# Minibinder variants against an EthD domain-containing protein

The target is an EthD domain-containing protein from Actinomycetes.

Target sequence: MNALSDRALVFALADATELVDPELCSELRQAGATTLQVNVCDVAVRAGFRLATLEPPVDAVVTMTGEVDVERAREVLAARSRVHGAWWTEVEVPLEPAETPQGQRLEALAQVALLRRPGAMDEEQWLHVWKAEHTPVALETQASTGYVQHRVLEPALPGSPEIAAVVEEHFPVEAVSDPHAFYGSGGDQDELDRRMTTMVASVQRFGADKDLDVVPTSRYRWVFPSPDELTSRP

Starting binder sequence: MRITVYAKSALHLVAAAPSASPARREEWKRRLALYADVGPVSVEADFGDPDDTVERIVERVIEALAEKARQ

Predicted structure:
């Protein structure tokens, strides 16, 4: 397992407020984060399609890298949200997200899904279908402009729901309400039907058609100086 | 599983209704347009249940929007 360069800490939150905030950034940096990403269901995207199995519904996802003090990060986030859970994840990026200036909203719909592995599928089979078979289908049938895959390695907090993956895909902002923008079908209804049918069949093969949460979000990201640089001052 | 949509994002559900004729899809779009200023509604759905078709989910969404509009 490659825990150094690919591992992330992911929190799923509900009833979240004020997550795009310099004080939050400072507190999480002090907790050990070297990168911070906030995905929040805000006014720009909240008209989008949402699926919920967790109650209250997830409305934000916060992702960090670095030697993070998980209990400190939980306390910081719990002041602004209800924390559903946290997971350590292994990250792969089939389609690199667009670069944005730190703390600025990515000009896209950033759709986040929390997936569970069906009890009938073993992990090796599930990973193969998801990564080797579904991923190319998703890229070919959707108008994705970014695609990030988090494979859950273990829960980071006791009581976290049993989640197997956290998936983030980016689309033109029009995809919030326009299926043609989501699937890239150019207003051609027959092409939309073909792409939708193909995509539905693909997610069914590894159980991603049920028992999932889907949240439309705006994405913000920061990269911090390392803690060693901070501790060089008295 | 709970689905939450606005009238305009329910277009994703209309697009996913494989057995619906073009005329039926246009009728659903027309009905959804009546509720463009109504806030979100939530319905329960089970995509794995063959009796809980996308068509029936669309009808539930439209009925929920109509009810909310009367409030």
């Amino acid at each position: 397992m490659n825990a150094l360069s690919d591992r992330a800490l992911v929190f799923a939150l509900a009833d979240a407020t004020e997550l795009v905030d310099p004080e939050l950034c400072s507190e999480l940096r002090q907790a050990g984060a070297t990168t911070l990403q906030v995905n929040v269901c805000d006014v720009a995207v909240r008209a989008g399609f949402r699926l919920a199995t967790l109650e209250p519904p997830v409305d934000a996802v916060v992702t960090m890298t670095g030697e993070v003090d998980v209990e400190r990060a939980r306390e910081v986030l719990a002041a602004r949200s209800r924390v559903h859970g946290a997971w350590w994840t292994e990250v792969e990026v089939p389609l690199e997200p667009a670069e944005t200036p730190q703390g600025q909203r990515l000009e896209a719909l950033a759709q986040v899904a929390l997936l569970r592995r069906p009890g009938a599928m073993d992990e090796e089979q599930w990973l193969h279908v998801w990564k080797a078979e579904h991923t190319p289908v998703a890229l070919e049938t959707q108008a994705s402009t970014g695609y990030v895959q988090h494979r859950v390695l273990e829960p980071a907090l006791p009581g976290s729901p049993e989640i197997a993956a956290v998936v983030e895909e980016h689309f033109p902002v029009e995809a919030v309400s326009d299926p043609h923008a989501f699937y890239g079908s150019g207003g051609d209804q027959d092409e939309l039907d073909r792409r939708m049918t193909t995509m539905v069949a693909s997610v069914q093969r590894f159980g991603a058609d049920k028992d999932l949460d889907v949240v439309p979000t705006s994405r913000y990201r920061w990269v911090f100086p390392s803690p060693d640089e901070l501790t060089s001052r008295p | 599983m709970r689905i939450t949509v606005y009238a305009k994002s329910a277009l994703h559900l209309v697009a996913a209704a494989p057995s619906a004729s073009p005329a039926r899809r246009e009728e659903w779009k027309r009905r959804l347009a009546l509720y463009a200023d109504v806030g979100p509604v939530s319905v329960e759905a089970d995509f794995g249940d063959p009796d809980d078709t996308v068509e029936r989910i669309v009808e539930r969404v439209i009925e929920a929007l109509a009810e909310k509009a009367r409030q």

All structures and binding effects described here are predicted by computation, and none is measured in a laboratory.

## 1. Position 8

Proline in place of Lys8, in the binder's first helix, is predicted to improve binding. Lysine rests against target Ser177, which proline only grazes. The contacts do not explain the gain, though proline's rigid ring may steady the start of the helix. This variant becomes the parent sequence, the base for further changes until another improves on it.

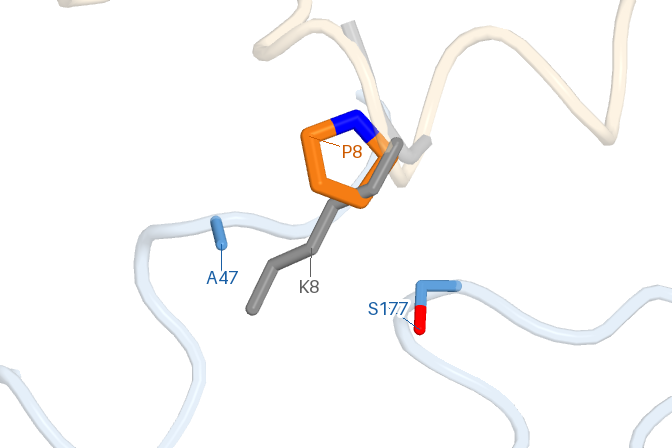
Proline (orange) in place of Lys8 (gray), with target Ala47 and Ser177 (blue). In every panel, a dashed line is a polar contact in that particular model; the discussion ignores those that don't recur across predictions.

## 2. Positions 2, 6 and 47

Lysine in place of Arg2, tryptophan in place of Tyr6 and leucine in place of Phe47 give a predicted loss. On the first strand, lysine keeps the salt bridge to target Glu55. In the loops, tryptophan adds a hydrogen bond to the backbone of target Arg46, but leucine gives up target Leu51. Binder Met1 and Ala16 also lose contacts, so reduced packing may outweigh the new bond.

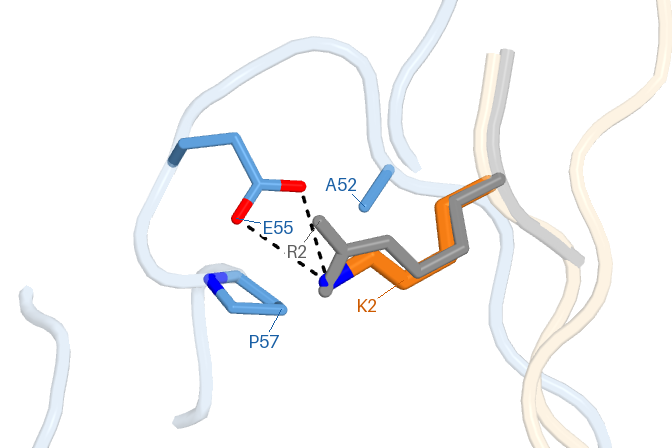
Lysine in place of Arg2, with target Ala52, Glu55 and Pro57.

## 3. Position 12

Valine in place of His12 is expected to hurt greatly. From the first helix, histidine hydrogen-bonds to the backbone of target Ala175 and lies against Pro179 and Phe182. Valine trades all this for contact with target Phe49, and binder Arg25 loses its salt bridge. A short, nonpolar side chain apparently cannot fill this site.

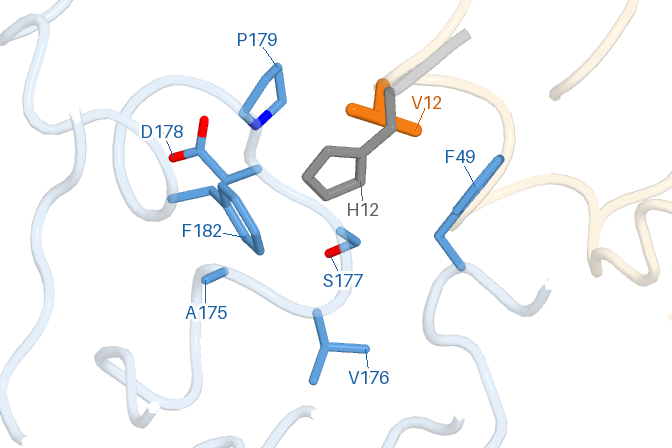
Valine in place of His12, with target Phe49, Ala175, Pro179 and Phe182.

## 4. Positions 5, 11 and 71

This variant has phenylalanine in place of Val5, serine in place of Leu11 and arginine in place of Gln71, and shows a large predicted loss. Position 5 still meets target Phe49, and position 71 still has no stable contact. Serine only skims target Pro179, which leucine covers, and binder Ala16 leaves target Met196. Lost hydrophobic contact along the first helix is a plausible cause.

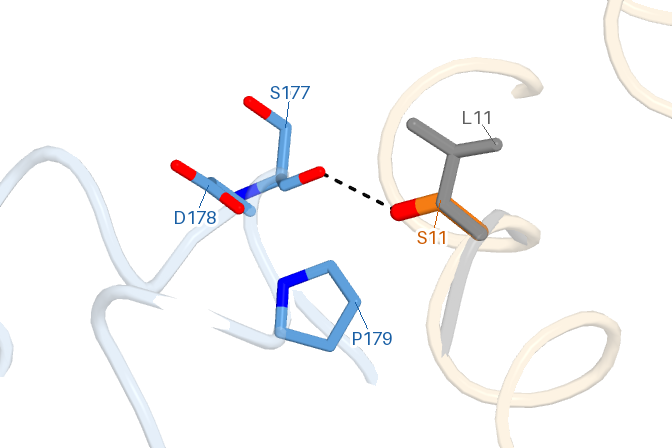
Serine in place of Leu11, with target Ser177, Asp178 and Pro179.

## 5. Position 6

Aspartate in place of Tyr6 is predicted to impair binding. The loop tyrosine leans on target Ala47, whereas the short, charged aspartate just brushes target Ser177. The binder shifts and picks up some packing, but loses the salt bridge to target Glu55 and the hydrogen bond from its Ser9 to the backbone of target Ala47. The ring may help hold the binder in position.

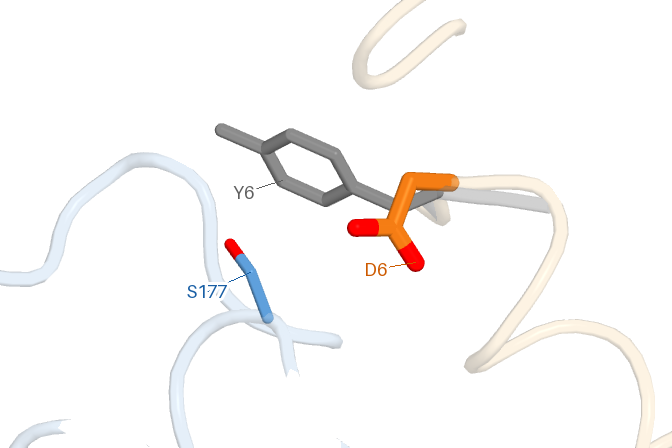
Aspartate in place of Tyr6 near target Ser177, with the old binder overlaid on the new pose.

## 6. Positions 5 and 13

With leucine in place of Val5 and phenylalanine in place of Leu13, the predicted loss is large. Both larger side chains still meet target Phe49, but binder Ser9, Leu11 and His12 lose contact with target Gly48, Pro179 and Phe182, respectively. Extra bulk around Phe49 may push the first helix out of place.

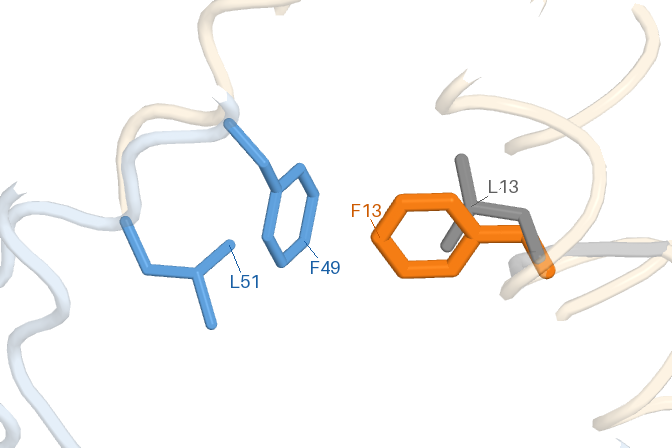
Phenylalanine in place of Leu13 near target Phe49 and Leu51, with the old binder overlaid on the new pose.

## 7. Positions 2 and 6

Alanine in place of Arg2 and arginine in place of Tyr6 are expected to hurt considerably. Alanine keeps the backbone hydrogen bond to target Ala52, which needs no side chain, but cannot pair with the negative charge of target Glu55. Arg6 retains contact with target Ala47. The missing salt bridge probably contributes, as may lost contacts with target Pro179 and Leu212.

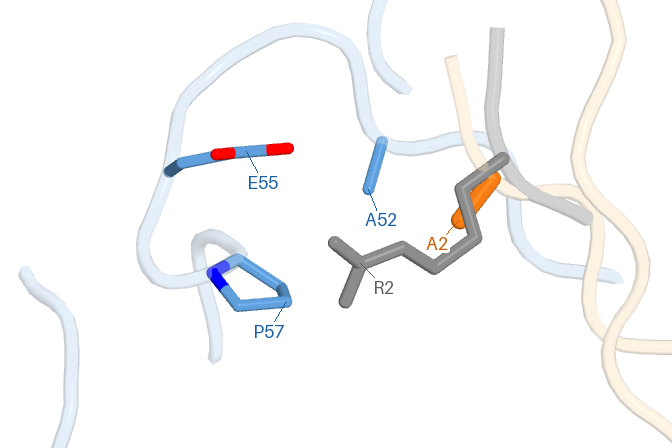
Alanine in place of Arg2, with target Ala52, Glu55 and Pro57.

## 8. Positions 13 and 25

Isoleucine in place of Leu13, together with glutamine in place of Arg25, brings a large predicted loss. Isoleucine branches closer to the backbone than leucine and no longer engages target Phe49. On the second helix, neutral glutamine forfeits the salt bridge to target Asp193 and only grazes Gln189. Either change could be responsible.

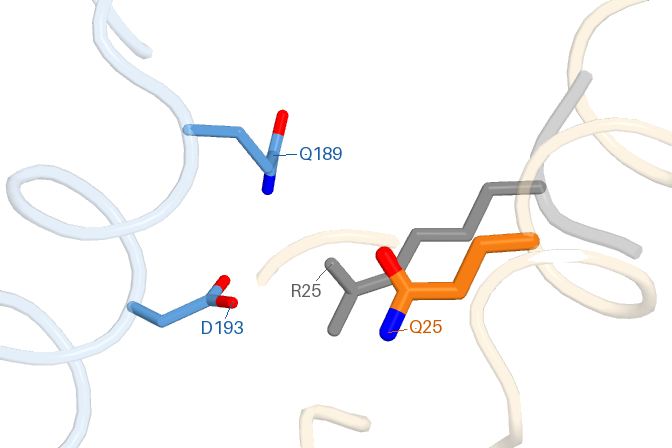
Glutamine in place of Arg25, with target Gln189 and Asp193.

## 9. Positions 4, 6 and 13

Serine in place of Thr4, methionine in place of Tyr6 and glutamine in place of Leu13 are predicted to impair binding severely. The variant cannot be placed reliably on the target. In the parent sequence, Thr4 pairs its backbone with target Arg50, Tyr6 meets target Ala47 and Leu13 meets target Phe49. Serine may support the strand less well, and polar glutamine may suit Phe49 poorly.

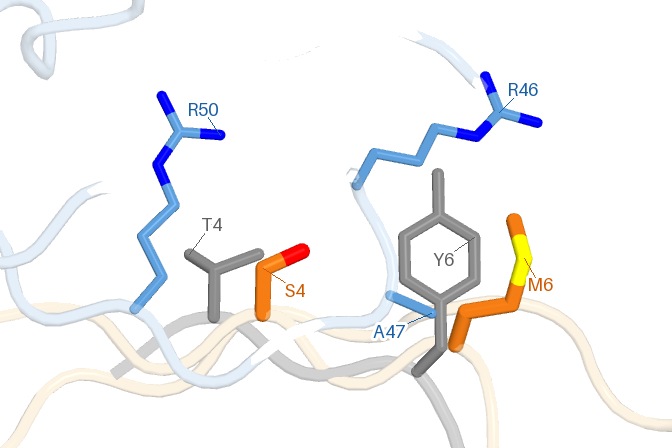
Serine in place of Thr4 and methionine in place of Tyr6, with target Arg46, Ala47 and Arg50.

## 10. Positions 6 and 15

Alanine in place of Tyr6 and methionine in place of Ala15 are expected to hurt. Position 15 switches from target Pro179 to Met196, and binder His12 gains a hydrogen bond to target Tyr183. However, Ala6 scarcely reaches target Ala47, and binder Ser9 loses its hydrogen bond there. Aspartate at position 6 costs the same bond, suggesting that a large side chain helps maintain it.

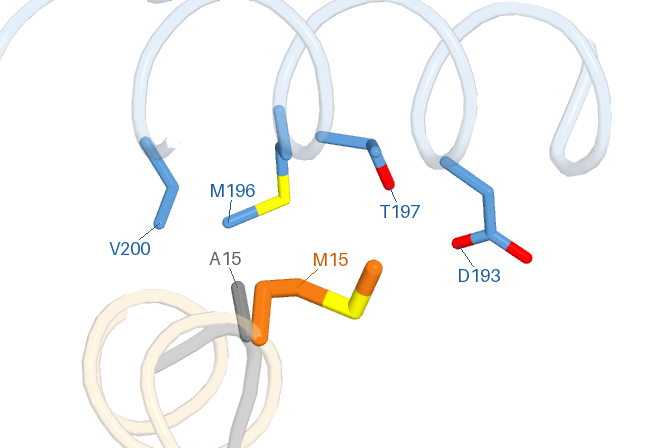
Methionine in place of Ala15 near target Met196 and Val200, with the old binder overlaid on the new pose.

## 11. Positions 1 and 12

Valine in place of Met1 and tyrosine in place of His12 give a predicted gain. Valine keeps target Leu51 and Thr53 and exchanges Leu212 for Ala52. Tyrosine preserves the hydrogen bond to target Ala175 and the contacts with Pro179 and Phe182, while also reaching Phe49 and Tyr183. Its larger ring plausibly fills this aromatic site better, although neither change is tested alone. Both enter the parent sequence.

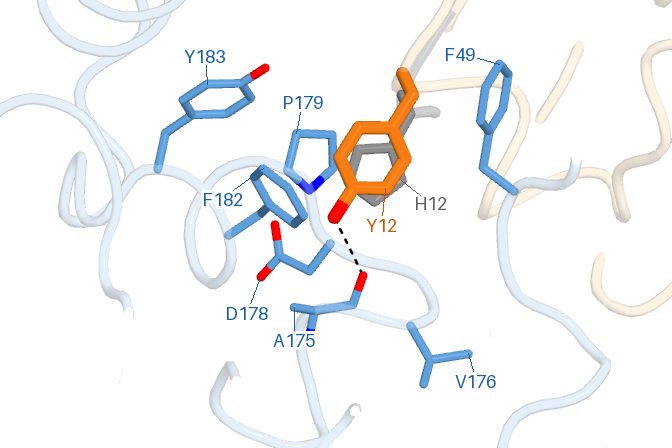
Tyrosine in place of His12, with target Phe49, Ala175, Pro179, Phe182 and Tyr183.

## 12. Positions 12 and 25

For leucine in place of Tyr12 and phenylalanine in place of Arg25, the result is a large predicted loss. Leucine still meets target Pro179 and Phe182, but loses Phe49 and the hydrogen bond to Ala175. Phenylalanine cannot form the salt bridge to target Asp193. Hydrophobic bulk appears to be a poor substitute for these polar links.

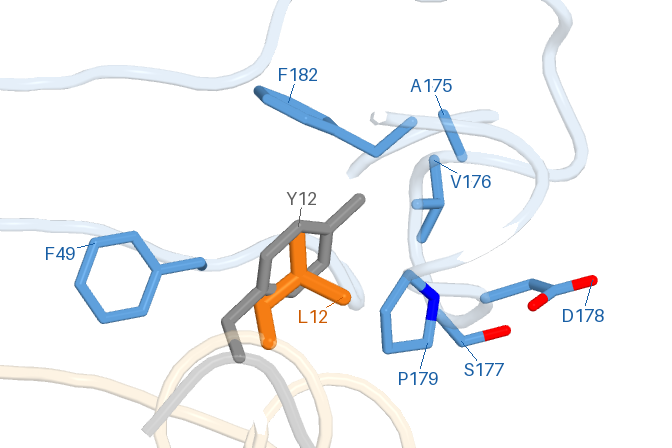
Leucine in place of Tyr12, with target Phe49, Ala175, Pro179 and Phe182.

## 13. Positions 18, 45 and 51

Leucine in place of Pro18, glycine in place of Ala45 and glutamate in place of Asp51 are expected to help. In the loop after the first helix, proline has no lasting contact, while leucine reaches target Met196 and Thr197. Binder positions 45 and 51 remain off the interface. The added hydrophobic contact is the likeliest explanation, though it is not tested separately. All three changes join the parent sequence.

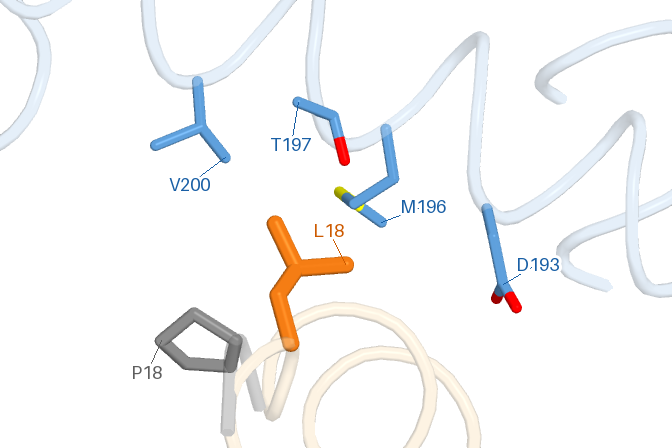
Leucine in place of Pro18, with target Asp193, Met196, Thr197 and Val200.

## 14. Positions 9, 12 and 26

Lysine in place of Ser9, phenylalanine in place of Tyr12 and methionine in place of Glu26 produce a large predicted loss. The binder's placement becomes uncertain. In the parent sequence, small Ser9 fits against target Ala47, Gly48 and Phe49, where lysine may be too long. Phenylalanine lacks tyrosine's hydroxyl, the likely donor to target Ala175. Binder Glu26 has no stable contact to lose.

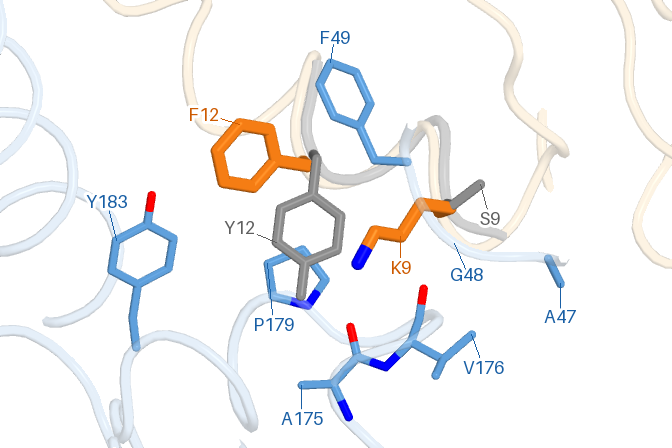
Phenylalanine in place of Tyr12 and lysine in place of Ser9, overlaid on the earlier pose near target Ala47, Phe49 and Ala175.

## 15. Positions 13, 18 and 25

Methionine in place of Leu13, serine in place of Leu18 and tyrosine in place of Arg25 are predicted to impair binding sharply. No dependable model of the complex emerges. The original residues engage target Phe49, the Met196–Thr197 patch and Asp193, respectively, so the variant may weaken several anchors at once.

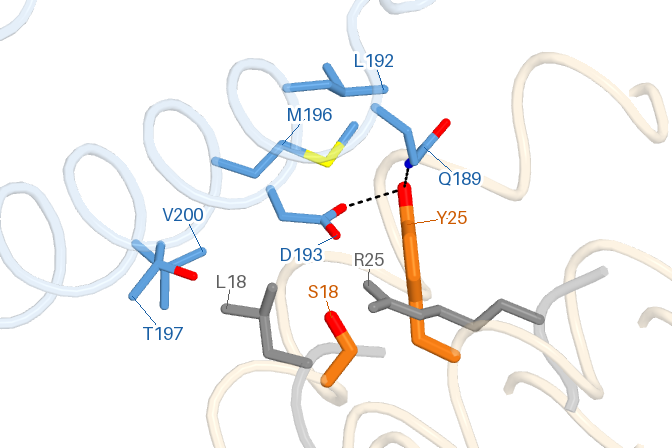
Serine in place of Leu18 and tyrosine in place of Arg25, with target Asp193, Met196 and Thr197.

## 16. Position 3

Glutamate in place of Ile3 is expected to hurt greatly. Isoleucine points from the first strand onto target Phe49 and Leu51. The variant has no reliable binding position, so its contacts are unknown, but burying a charge against this nonpolar patch is probably costly.

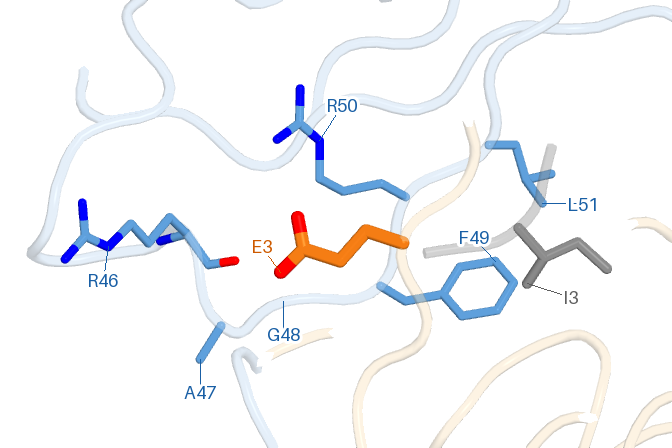
Glutamate in place of Ile3, overlaid on the earlier pose near target Phe49, Arg50 and Leu51.

## 17. Positions 1 and 12

With methionine in place of Val1 and proline in place of Tyr12, a large loss is predicted. Methionine, the starting residue, still meets target Leu51. Proline only skims target Pro179 and Met196, giving up tyrosine's aromatic contacts and hydrogen bond. It may also distort the helix, making it the likelier cause.

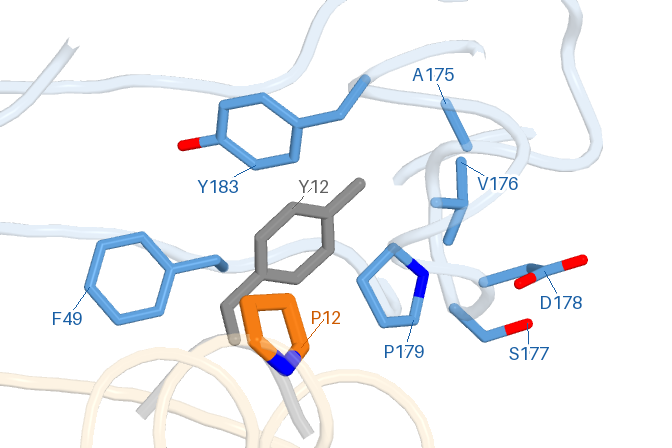
Proline in place of Tyr12, with target Phe49, Ala175, Pro179 and Tyr183.

## 18. Positions 12, 26 and 47

Tryptophan in place of Tyr12, asparagine in place of Glu26 and glutamate in place of Phe47 yield a large predicted loss. The modelled complex is too uncertain to give contacts. Tryptophan may not fit tyrosine's site beside target Ala175 and Phe182, and glutamate puts a charge where phenylalanine meets target Leu51.

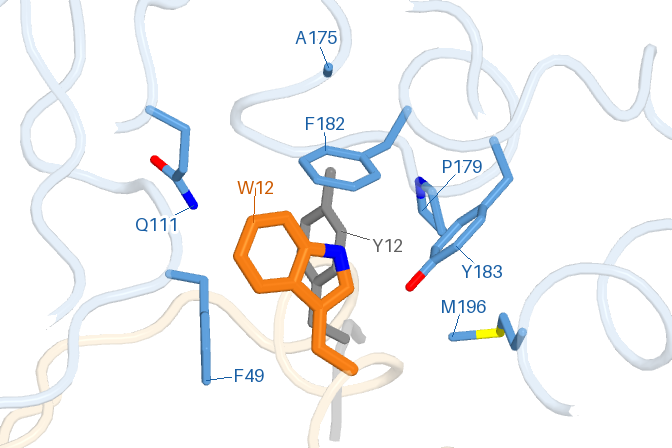
Tryptophan in place of Tyr12, with target Phe49, Ala175, Phe182 and Tyr183.

## The final design

Variant 13 is the best overall, with a large predicted gain over the start and a confidently modelled interface. It carries forward Val1, Pro8, Tyr12, Leu18, Gly45 and Glu51.

Final binder sequence: VRITVYAPSALYLVAAALSASPARREEWKRRLALYADVGPVSVEGDFGDPEDTVERIVERVIEALAEKARQ

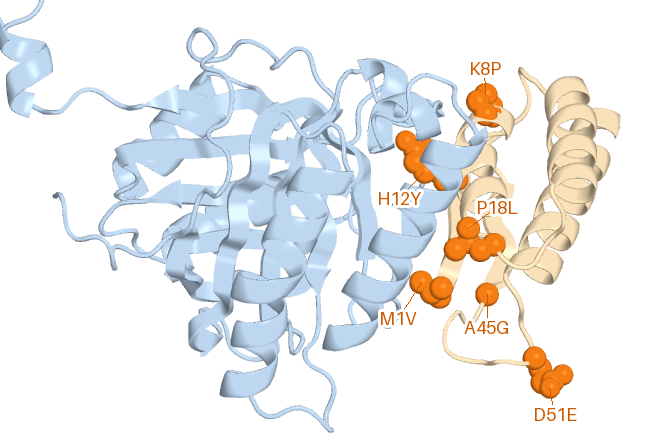
The final complex, with the target pale blue, the binder pale orange and side chains that differ from the start as orange spheres.

## What the predictions favor

The predictions favor a binder strand that pairs its backbone with target Arg50 and Ala52, with a positive side chain at position 2 facing target Glu55. Target Phe49 and Leu51 call for hydrophobic partners, supplied by binder Val1, Ile3, Val5, Leu13 and Phe47. Near target Ala47, the favored arrangement is tyrosine at position 6 and a small hydrogen-bond donor at 9, with proline between them at 8.

Binder position 12 appears to need a ring that both fits against target Pro179 and Phe182 and donates a hydrogen bond to the Ala175 backbone. Histidine and tyrosine do both, and the best design carries tyrosine. Binder Leu11 and Leu18 extend the hydrophobic contact over target Pro179 and Met196, while binder Arg25 and Lys29 make polar links to target Asp193 and Gln189.

Single changes argue most clearly against glutamate at binder position 3, aspartate at 6 and valine at 12. Combined changes also suggest avoiding extra bulk around target Phe49, polar replacements for the interface leucines, and loss of the positive charge at binder position 2 or 25.